# Side-chain replacements in a minibinder against a cyanobacterial PIN domain

The target, a PIN domain-containing protein from Cyanophyceae: MRYLLDTDHISFLQRRSGTEYLKLLTRINQYPVDEFAFSIISFHEQVIGVHSFINRAKSTTDVVRGYNLLSEVIQGFSNAHILSFDTQAAETFIQLRKQKVRIATMDLRIASIALSKELILLTRNVRDFQQVPKLVIEDWTI

The starting 68-residue minibinder: MNRLILKAKKGLKIYKEYKNSPILDKVLDKKYKVRYSKNYEKDMKKLRKEVKKLIPDKDSELYKYILS

Here is the predicted structure of the unmutated complex.
């Protein structure tokens, strides 16, 4: 296990189209499946998005579709290496806050998981994640 | 094995076979957008008809990949 996908890279895997997806696809095919992990934080972010869809629903058809979207999030993450925000990640998060690393809380949680497990973070948000000391970042969509 | 990673591994074979087909990209982009449509059943029905016209062999790897 070597790579942690940020939410944006997971979204490109779900999108399955465009130049960015093709570049990501080509790089993923160079490694065994077991080299890749997702985080519980990315699952949480996709659930928040589906919750917003359901919360705005005005019809029974939209509510049914909303819960189908929730099922699709579950299925997209099934059988993945899903990394938790465990005690080691929480300790890393606290140390990064003490160092005054000021990125969005959900991003800092993802970075903390990556650092605590010594993983390379795959993200398009290089500018924000570069602020995290010792974090190794790559963008496989370019 | 995770479904998204497995689809990515299968997808490279299909993209190479169809040599970066603009039709493949366009249809998959539509499928992704339909995923969040409030008129899902109607929009998905239209998409299936479009795919059937473009790829008449329902047993082909391409047809199955698009609709998986």
């Amino acid at each position: 296990m070597r790579y942690l996908l940020d939410t944006d890279h997971i979204s490109f895997l779900q999108r399955r189209s465009g130049t960015e997806y093709l570049k990501l696809l080509t790089r993923i095919n160079q490694y065994p499946v077991d080299e890749f992990a997702f985080s519980i934080i990315s699952f949480h972010e996709q659930v928040i998005g589906v919750h917003s869809f359901i919360n705005r629903a005005k019809s029974t058809t939209d509510v049914v579709r909303g819960y189908n979207l929730l099922s699709e999030v579950i299925q997209g993450f099934s059988n993945a290496h899903i990394l938790s925000f465990d005690t080691q990640a929480a300790e890393t998060f606290i140390q990064l806050r003490k160092q005054k690393v000021r990125i969005a809380t959900m991003d800092l949680r993802i970075a903390s998981i990556a650092l605590s497990k010594e993983l390379i973070l795959l993200t398009r948000n290089v500018r924000d994640f570069q602020q995290v000391p010792k974090l190794v970042i790559e963008d496989w969509t370019i | 094995m995770n479904r998204l990673i497995l689809k990515a591994k299968k997808g490279l074979k299909i993209y190479k076979e169809y040599k970066n087909s603009p039709i493949l990209d366009k249809v998959l982009d539509k499928k992704y957008k339909v995923r969040y449509s409030k008129n899902y059943e109607k929009d998905m029905k239209k998409l299936r008809k479009e795919v059937k016209k473009l790829i008449p062999d329902k047993d082909s790897e391409l047809y199955k990949y698009i609709l998986s």

The binder's first helix lies along a largely hydrophobic target surface that includes Leu13, Leu22, Leu25, Ile28, Val33 and Phe38. Its second and third helices reach target Arg65, Leu69 and Glu72, while its second and fourth flank target Arg15 and Arg16. All structures and outcomes here are computed, not measured, with binding changes reflecting how a structure prediction model judges each interface.

## R3T

Binder Arg3, at the start of helix 1, hydrogen-bonds to target Gln75. With threonine there, predicted binding holds steady versus the starting design, which remains the running best. Thr3 only grazes target Gln75, Ser78 and Asn79, so the arginine's hydrogen bond appears dispensable.

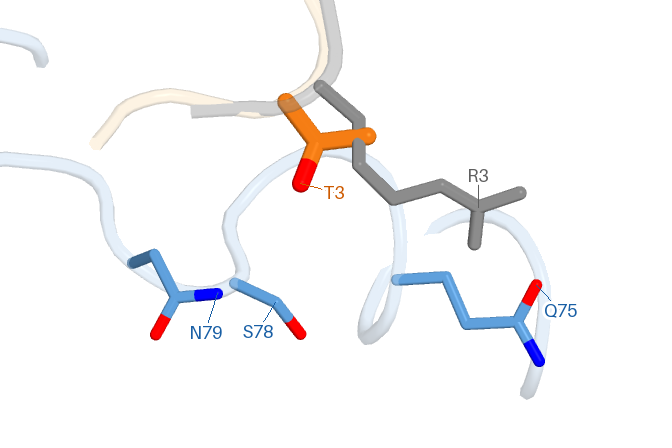
R3T beside target Gln75, Ser78 and Asn79, with the old side chain gray, the new one orange and target residues blue. Here and below, any dashes link polar atoms that lie close in one sampled model; some don't hold up in repeat predictions, and the text doesn't count them.

## Y15E

Binder Tyr15, in helix 1, hydrogen-bonds to the backbone of target Arg16 and packs against Tyr21, Leu22 and Leu25. The Y15E replacement sharply reduces predicted affinity and is dropped. The model cannot place this design with confidence; a short, charged side chain is probably a poor match for these hydrophobic neighbors.

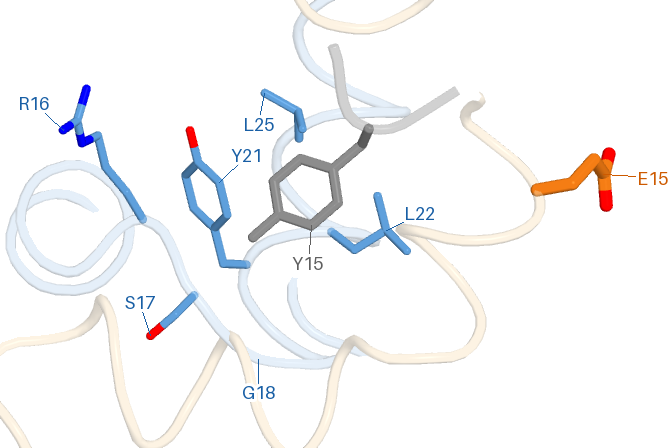
Y15E laid onto the earlier pose, with target Arg16, Tyr21, Leu22 and Leu25.

## L12F

Binder Leu12, a turn earlier in the helix, rests against target Leu25 and Asn29. For L12F, the model expects binding to rise, and this design becomes the running best. Phe12 keeps both contacts and adds target Thr26, suggesting that a broad ring covers this face of the target helix more fully.

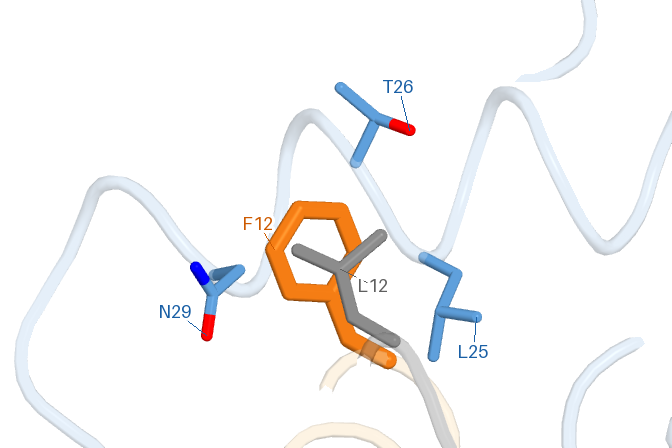
L12F with target Leu25, Thr26 and Asn29.

## I66R

Binder Ile66, in helix 4, just brushes target Arg16. Predicted affinity for the I66R variant goes down, so isoleucine stays. No reliable pose emerges. Repulsion from Arg16 could contribute, as could disturbed packing within the binder.

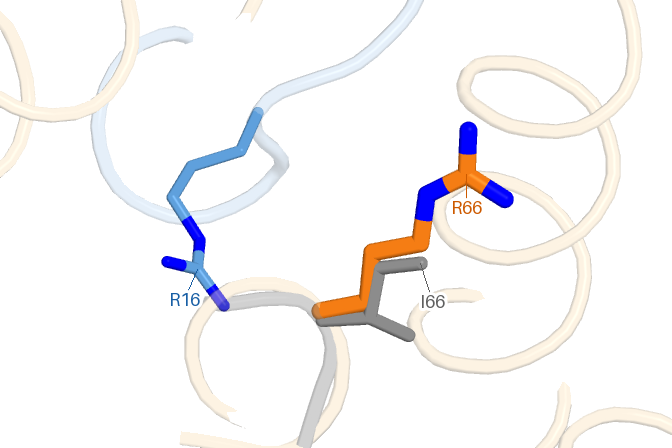
I66R beside target Arg16.

## Y15E again

In the running best, which now carries Phe12, binder Tyr15 bonds to the backbone of target Arg16 and packs against Leu22. With glutamate there, predicted binding deteriorates steeply, and the design is set aside. Again the pose is uncertain. The ring at position 12 evidently cannot make up for losing this tyrosine.

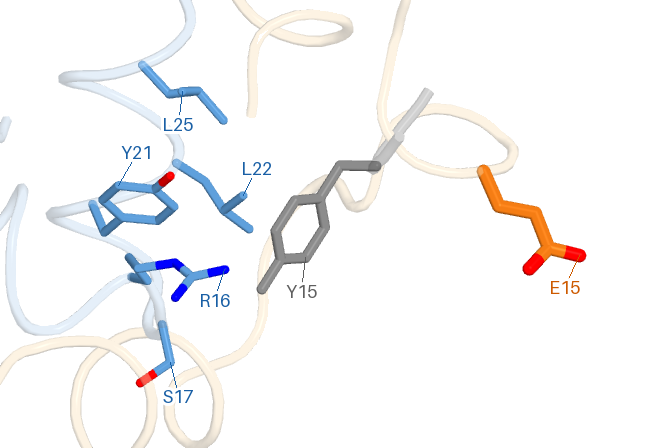
Y15E laid onto the earlier pose, with target Arg16, Ser17, Tyr21, Leu22 and Leu25.

## I5R

Binder Ile5, in helix 1, nestles against target Ile28, Val33 and Phe36. The I5R replacement greatly weakens predicted affinity and is not kept. The model finds no convincing arrangement of the complex, most likely because a long, charged side chain is costly to bury in this nonpolar patch.

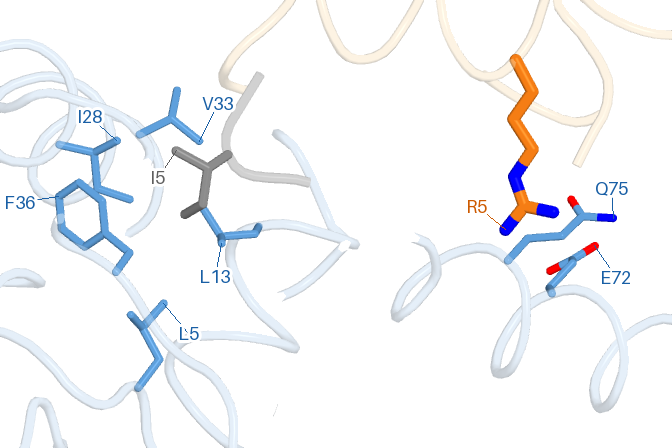
I5R laid onto the earlier pose, with target residues including Ile28, Val33 and Phe36.

## R3Y

In the running best, binder Arg3 makes only glancing contact with target Gln75 and Ser78. For R3Y, the model expects stronger binding, and tyrosine is carried forward. Tyr3 packs against target Gln75, Gly76 and Ser78, and its backbone hydrogen-bonds to that of Ser78. The flat ring plausibly covers the end of this target helix better than either arginine or threonine.

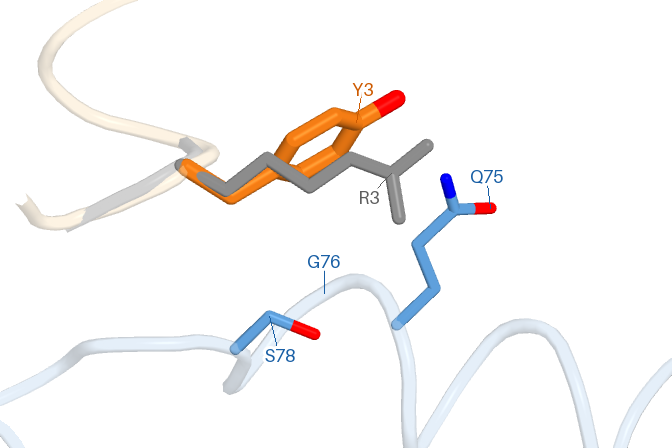
R3Y with target Gln75, Gly76 and Ser78.

## K31R

Binder Lys31, in helix 2, sits near the like charge of target Arg16. Predicted affinity for the K31R variant goes up, making it the running best. Arg31 has the same awkward neighbor, so the local contacts do not explain the gain. Farther away, binder Asn2 adds hydrogen bonds to the backbone of target Gly76 and Ser78, while a few other contacts disappear.

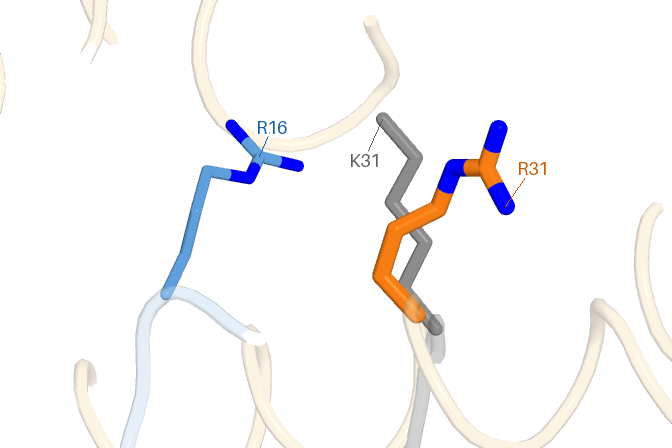
K31R beside target Arg16.

## A8M

Binder Ala8, in helix 1, faces target Leu13, Tyr21, Leu25 and Ile28, touching them only lightly. With methionine there, predicted binding deteriorates badly, and alanine is retained. Met8 packs against Leu13, but binder Asn2 loses its hydrogen bonds to target Gly76, Ser78 and Asn79, gaining one to Phe36. The longer side chain may be too bulky for the space, shifting the helix.

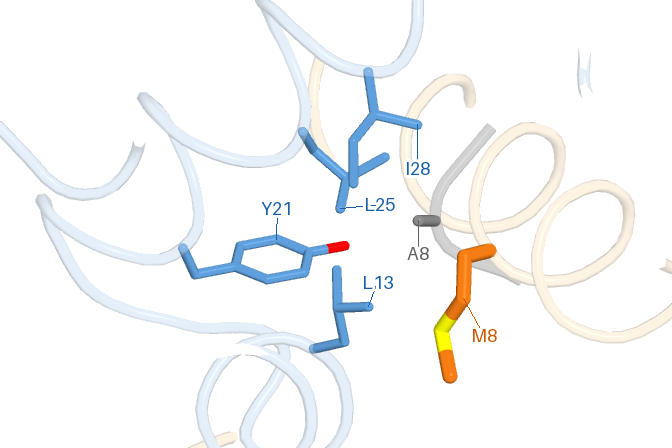
A8M among target Leu13, Tyr21, Leu25 and Ile28.

## F12Y

Binder Phe12 lies across target Leu25, Thr26 and Asn29. The F12Y replacement enhances predicted affinity and joins the running best. Tyr12 touches the same residues and shows no new hydrogen bond, while contacts near the binder's N-terminus reshuffle. The hydroxyl may suit the polar surroundings of Thr26 and Asn29, though the contacts alone do not establish why it helps.

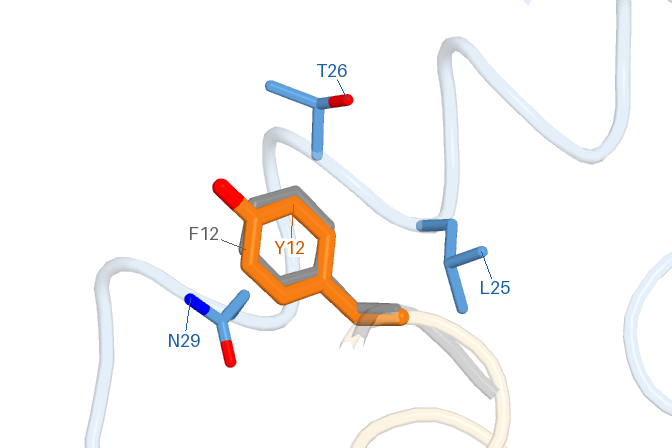
F12Y with target Leu25, Thr26 and Asn29.

## L4D

Binder Leu4, in helix 1, packs against target Gln14, Phe38 and Gly76. For L4D, the model expects binding to fall a long way, so leucine stays. Asp4 merely skims target Gly76 and Asn79, and binder Met1 and Asn2 lose contacts too. Trading hydrophobic packing for a short carboxylate probably loosens this whole end of the binder.

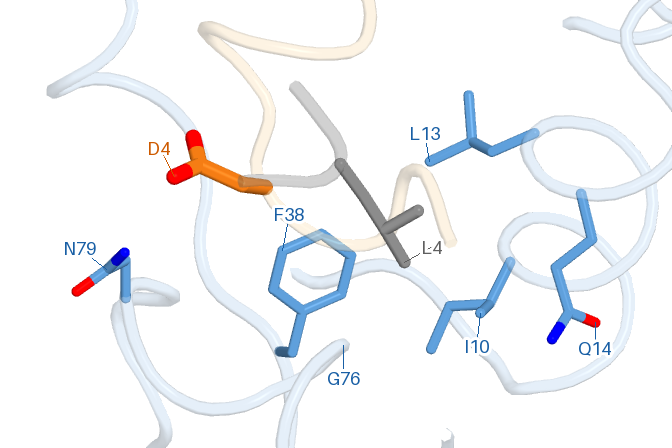
L4D with target residues including Gln14, Phe38, Gly76 and Asn79.

## Y40H

Binder Tyr40, in helix 3, leans on target Arg65. Predicted affinity for the Y40H variant drops markedly, and the running best is unchanged. His40 still packs against Arg65, so the contacts say little about the size of the loss. A larger, more electron-rich ring may be the better partner for arginine.

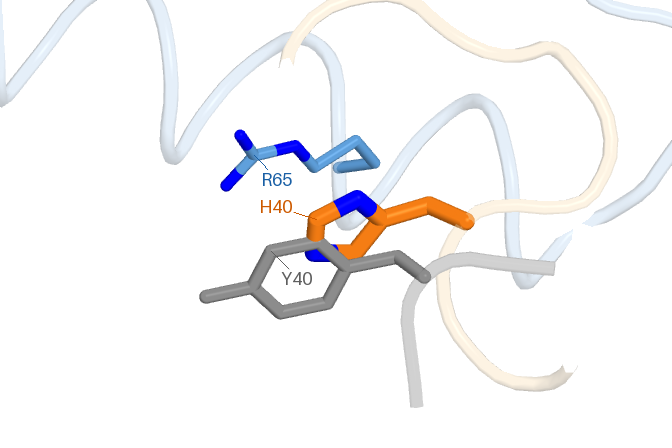
Y40H beside target Arg65.

## Y15L

Binder Tyr15 now packs against target Tyr21 and Leu22 and still bonds to the Arg16 backbone. With leucine there, predicted binding is far weaker than for the running best, which stands. Leu15 keeps both packing contacts but lacks the hydrogen bond, and binder Ile5 and Lys9 lose contacts with target Ile28. Alongside the glutamate results, this suggests that the position needs both the ring and the hydroxyl it positions.

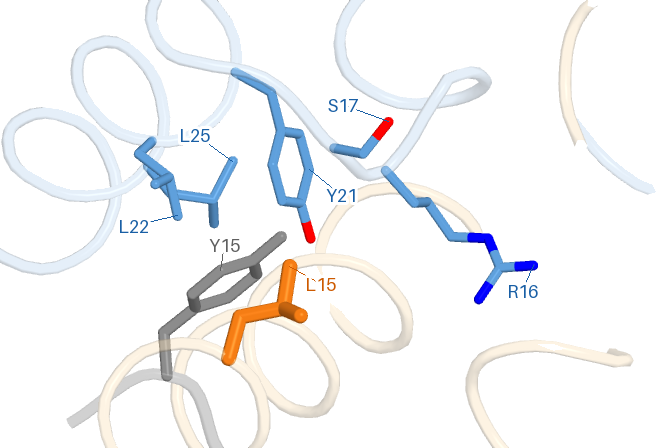
Y15L with target Arg16, Ser17, Tyr21, Leu22 and Leu25.

## Y40D

Binder Tyr40 again starts out packed against target Arg65. The Y40D replacement severely reduces predicted affinity and is discarded. Asp40 hardly reaches target Arg65 or Asn68 and forms no salt bridge. As with histidine, the likely shortfall is size and aromatic surface, for which an opposite charge does not compensate.

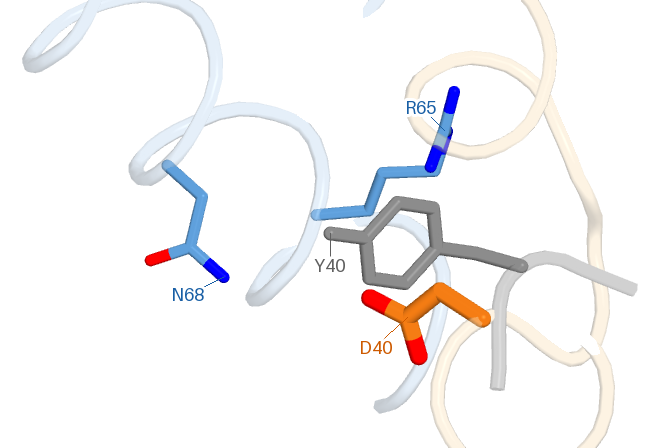
Y40D near target Arg65 and Asn68.

## Y12I

Binder Tyr12 spans target Leu25, Thr26 and Asn29. For Y12I, the model expects a large fall in binding, and tyrosine is kept. Ile12 contacts Leu25 and Asn29 but misses Thr26, just as the original leucine did. Both aromatic residues reach Thr26, which supports the idea that coverage matters here.

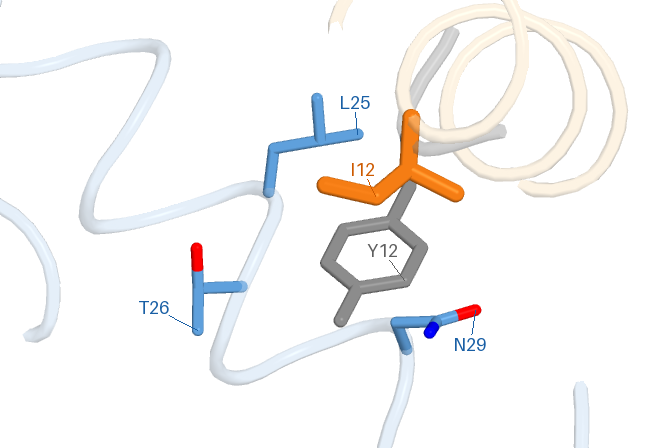
Y12I with target Leu25, Thr26 and Asn29.

## Y36I

Binder Tyr36, in helix 2, packs against target Leu69. Predicted affinity for the Y36I variant goes down steeply, leaving the running best in place. Ile36 keeps Leu69 and even adds target Phe53, but binder Ile66 and Ser68 each lose a hydrogen bond to target Arg16. The branched side chain may alter how the binder sits, although the local contacts do not account for the loss.

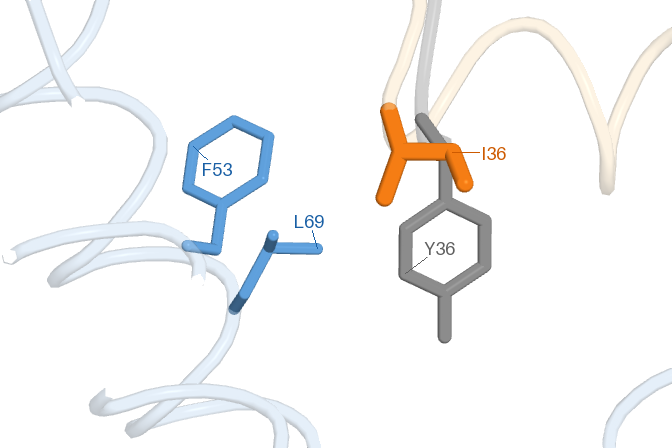
Y36I with target Phe53 and Leu69.

## I66M

Binder Ile66 now hydrogen-bonds through its backbone to target Arg16. With methionine there, predicted binding deteriorates, and the design is passed over. Met66 loses that bond and only brushes Arg16. Since both arginine and uncharged methionine fare worse, isoleucine's shape may help hold the binder's C-terminal end in position.

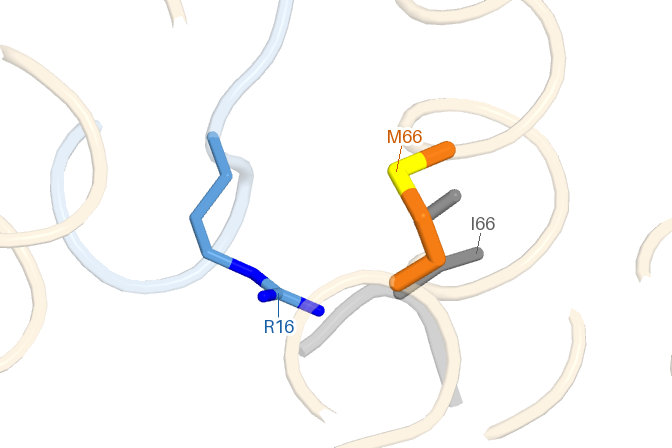
I66M beside target Arg16.

## The resulting design

The best design overall: MNYLILKAKKGYKIYKEYKNSPILDKVLDKRYKVRYSKNYEKDMKKLRKEVKKLIPDKDSELYKYILS

It carries R3Y, L12Y (by way of phenylalanine) and K31R. Its predicted binding is far better than that of the start, and its interface is modelled with confidence.

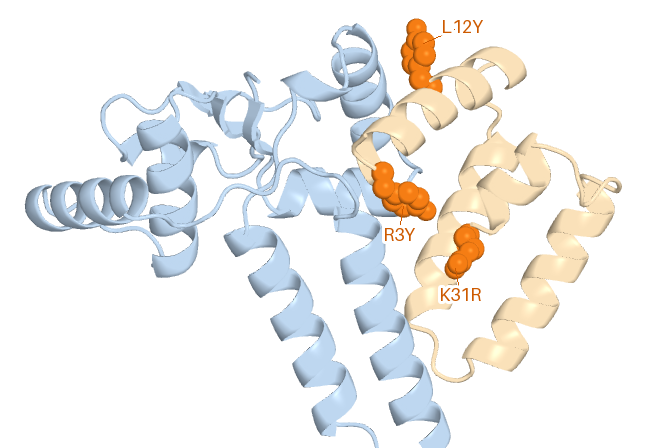
The whole final complex, with the target pale blue, the binder pale orange and side chains that differ from the start as orange spheres.

## What this target wants from a binder

The predictions favor a first helix that carries much of the interface. Binder Leu4 and Ile5 supply hydrophobic packing against the target's Phe38 and its Ile28, Val33 and Phe36 patch, and position 8 does better small. Tyrosine is preferred at position 3, over target Gln75 to Ser78; at 12, across Leu25, Thr26 and Asn29; and at 15, where it both packs and bonds to the Arg16 backbone.

Beyond that helix, the predictions favor binder Tyr36 against target Leu69, Tyr40 against Arg65, and Ile66 near Arg16. Arginine is preferred to lysine at binder position 31, for unclear reasons. The modelled salt bridges from binder Asp29 to target Arg15 and from binder Arg35 to target Glu72 appear in both the starting and final designs but are untested.

The changes to avoid, on these predictions, are charges at binder positions 4, 5 and 15, extra bulk at 8, long flexible side chains at 66, and smaller substitutes for the tyrosines at 12, 15, 36 and 40, even when much of the packing appears to survive.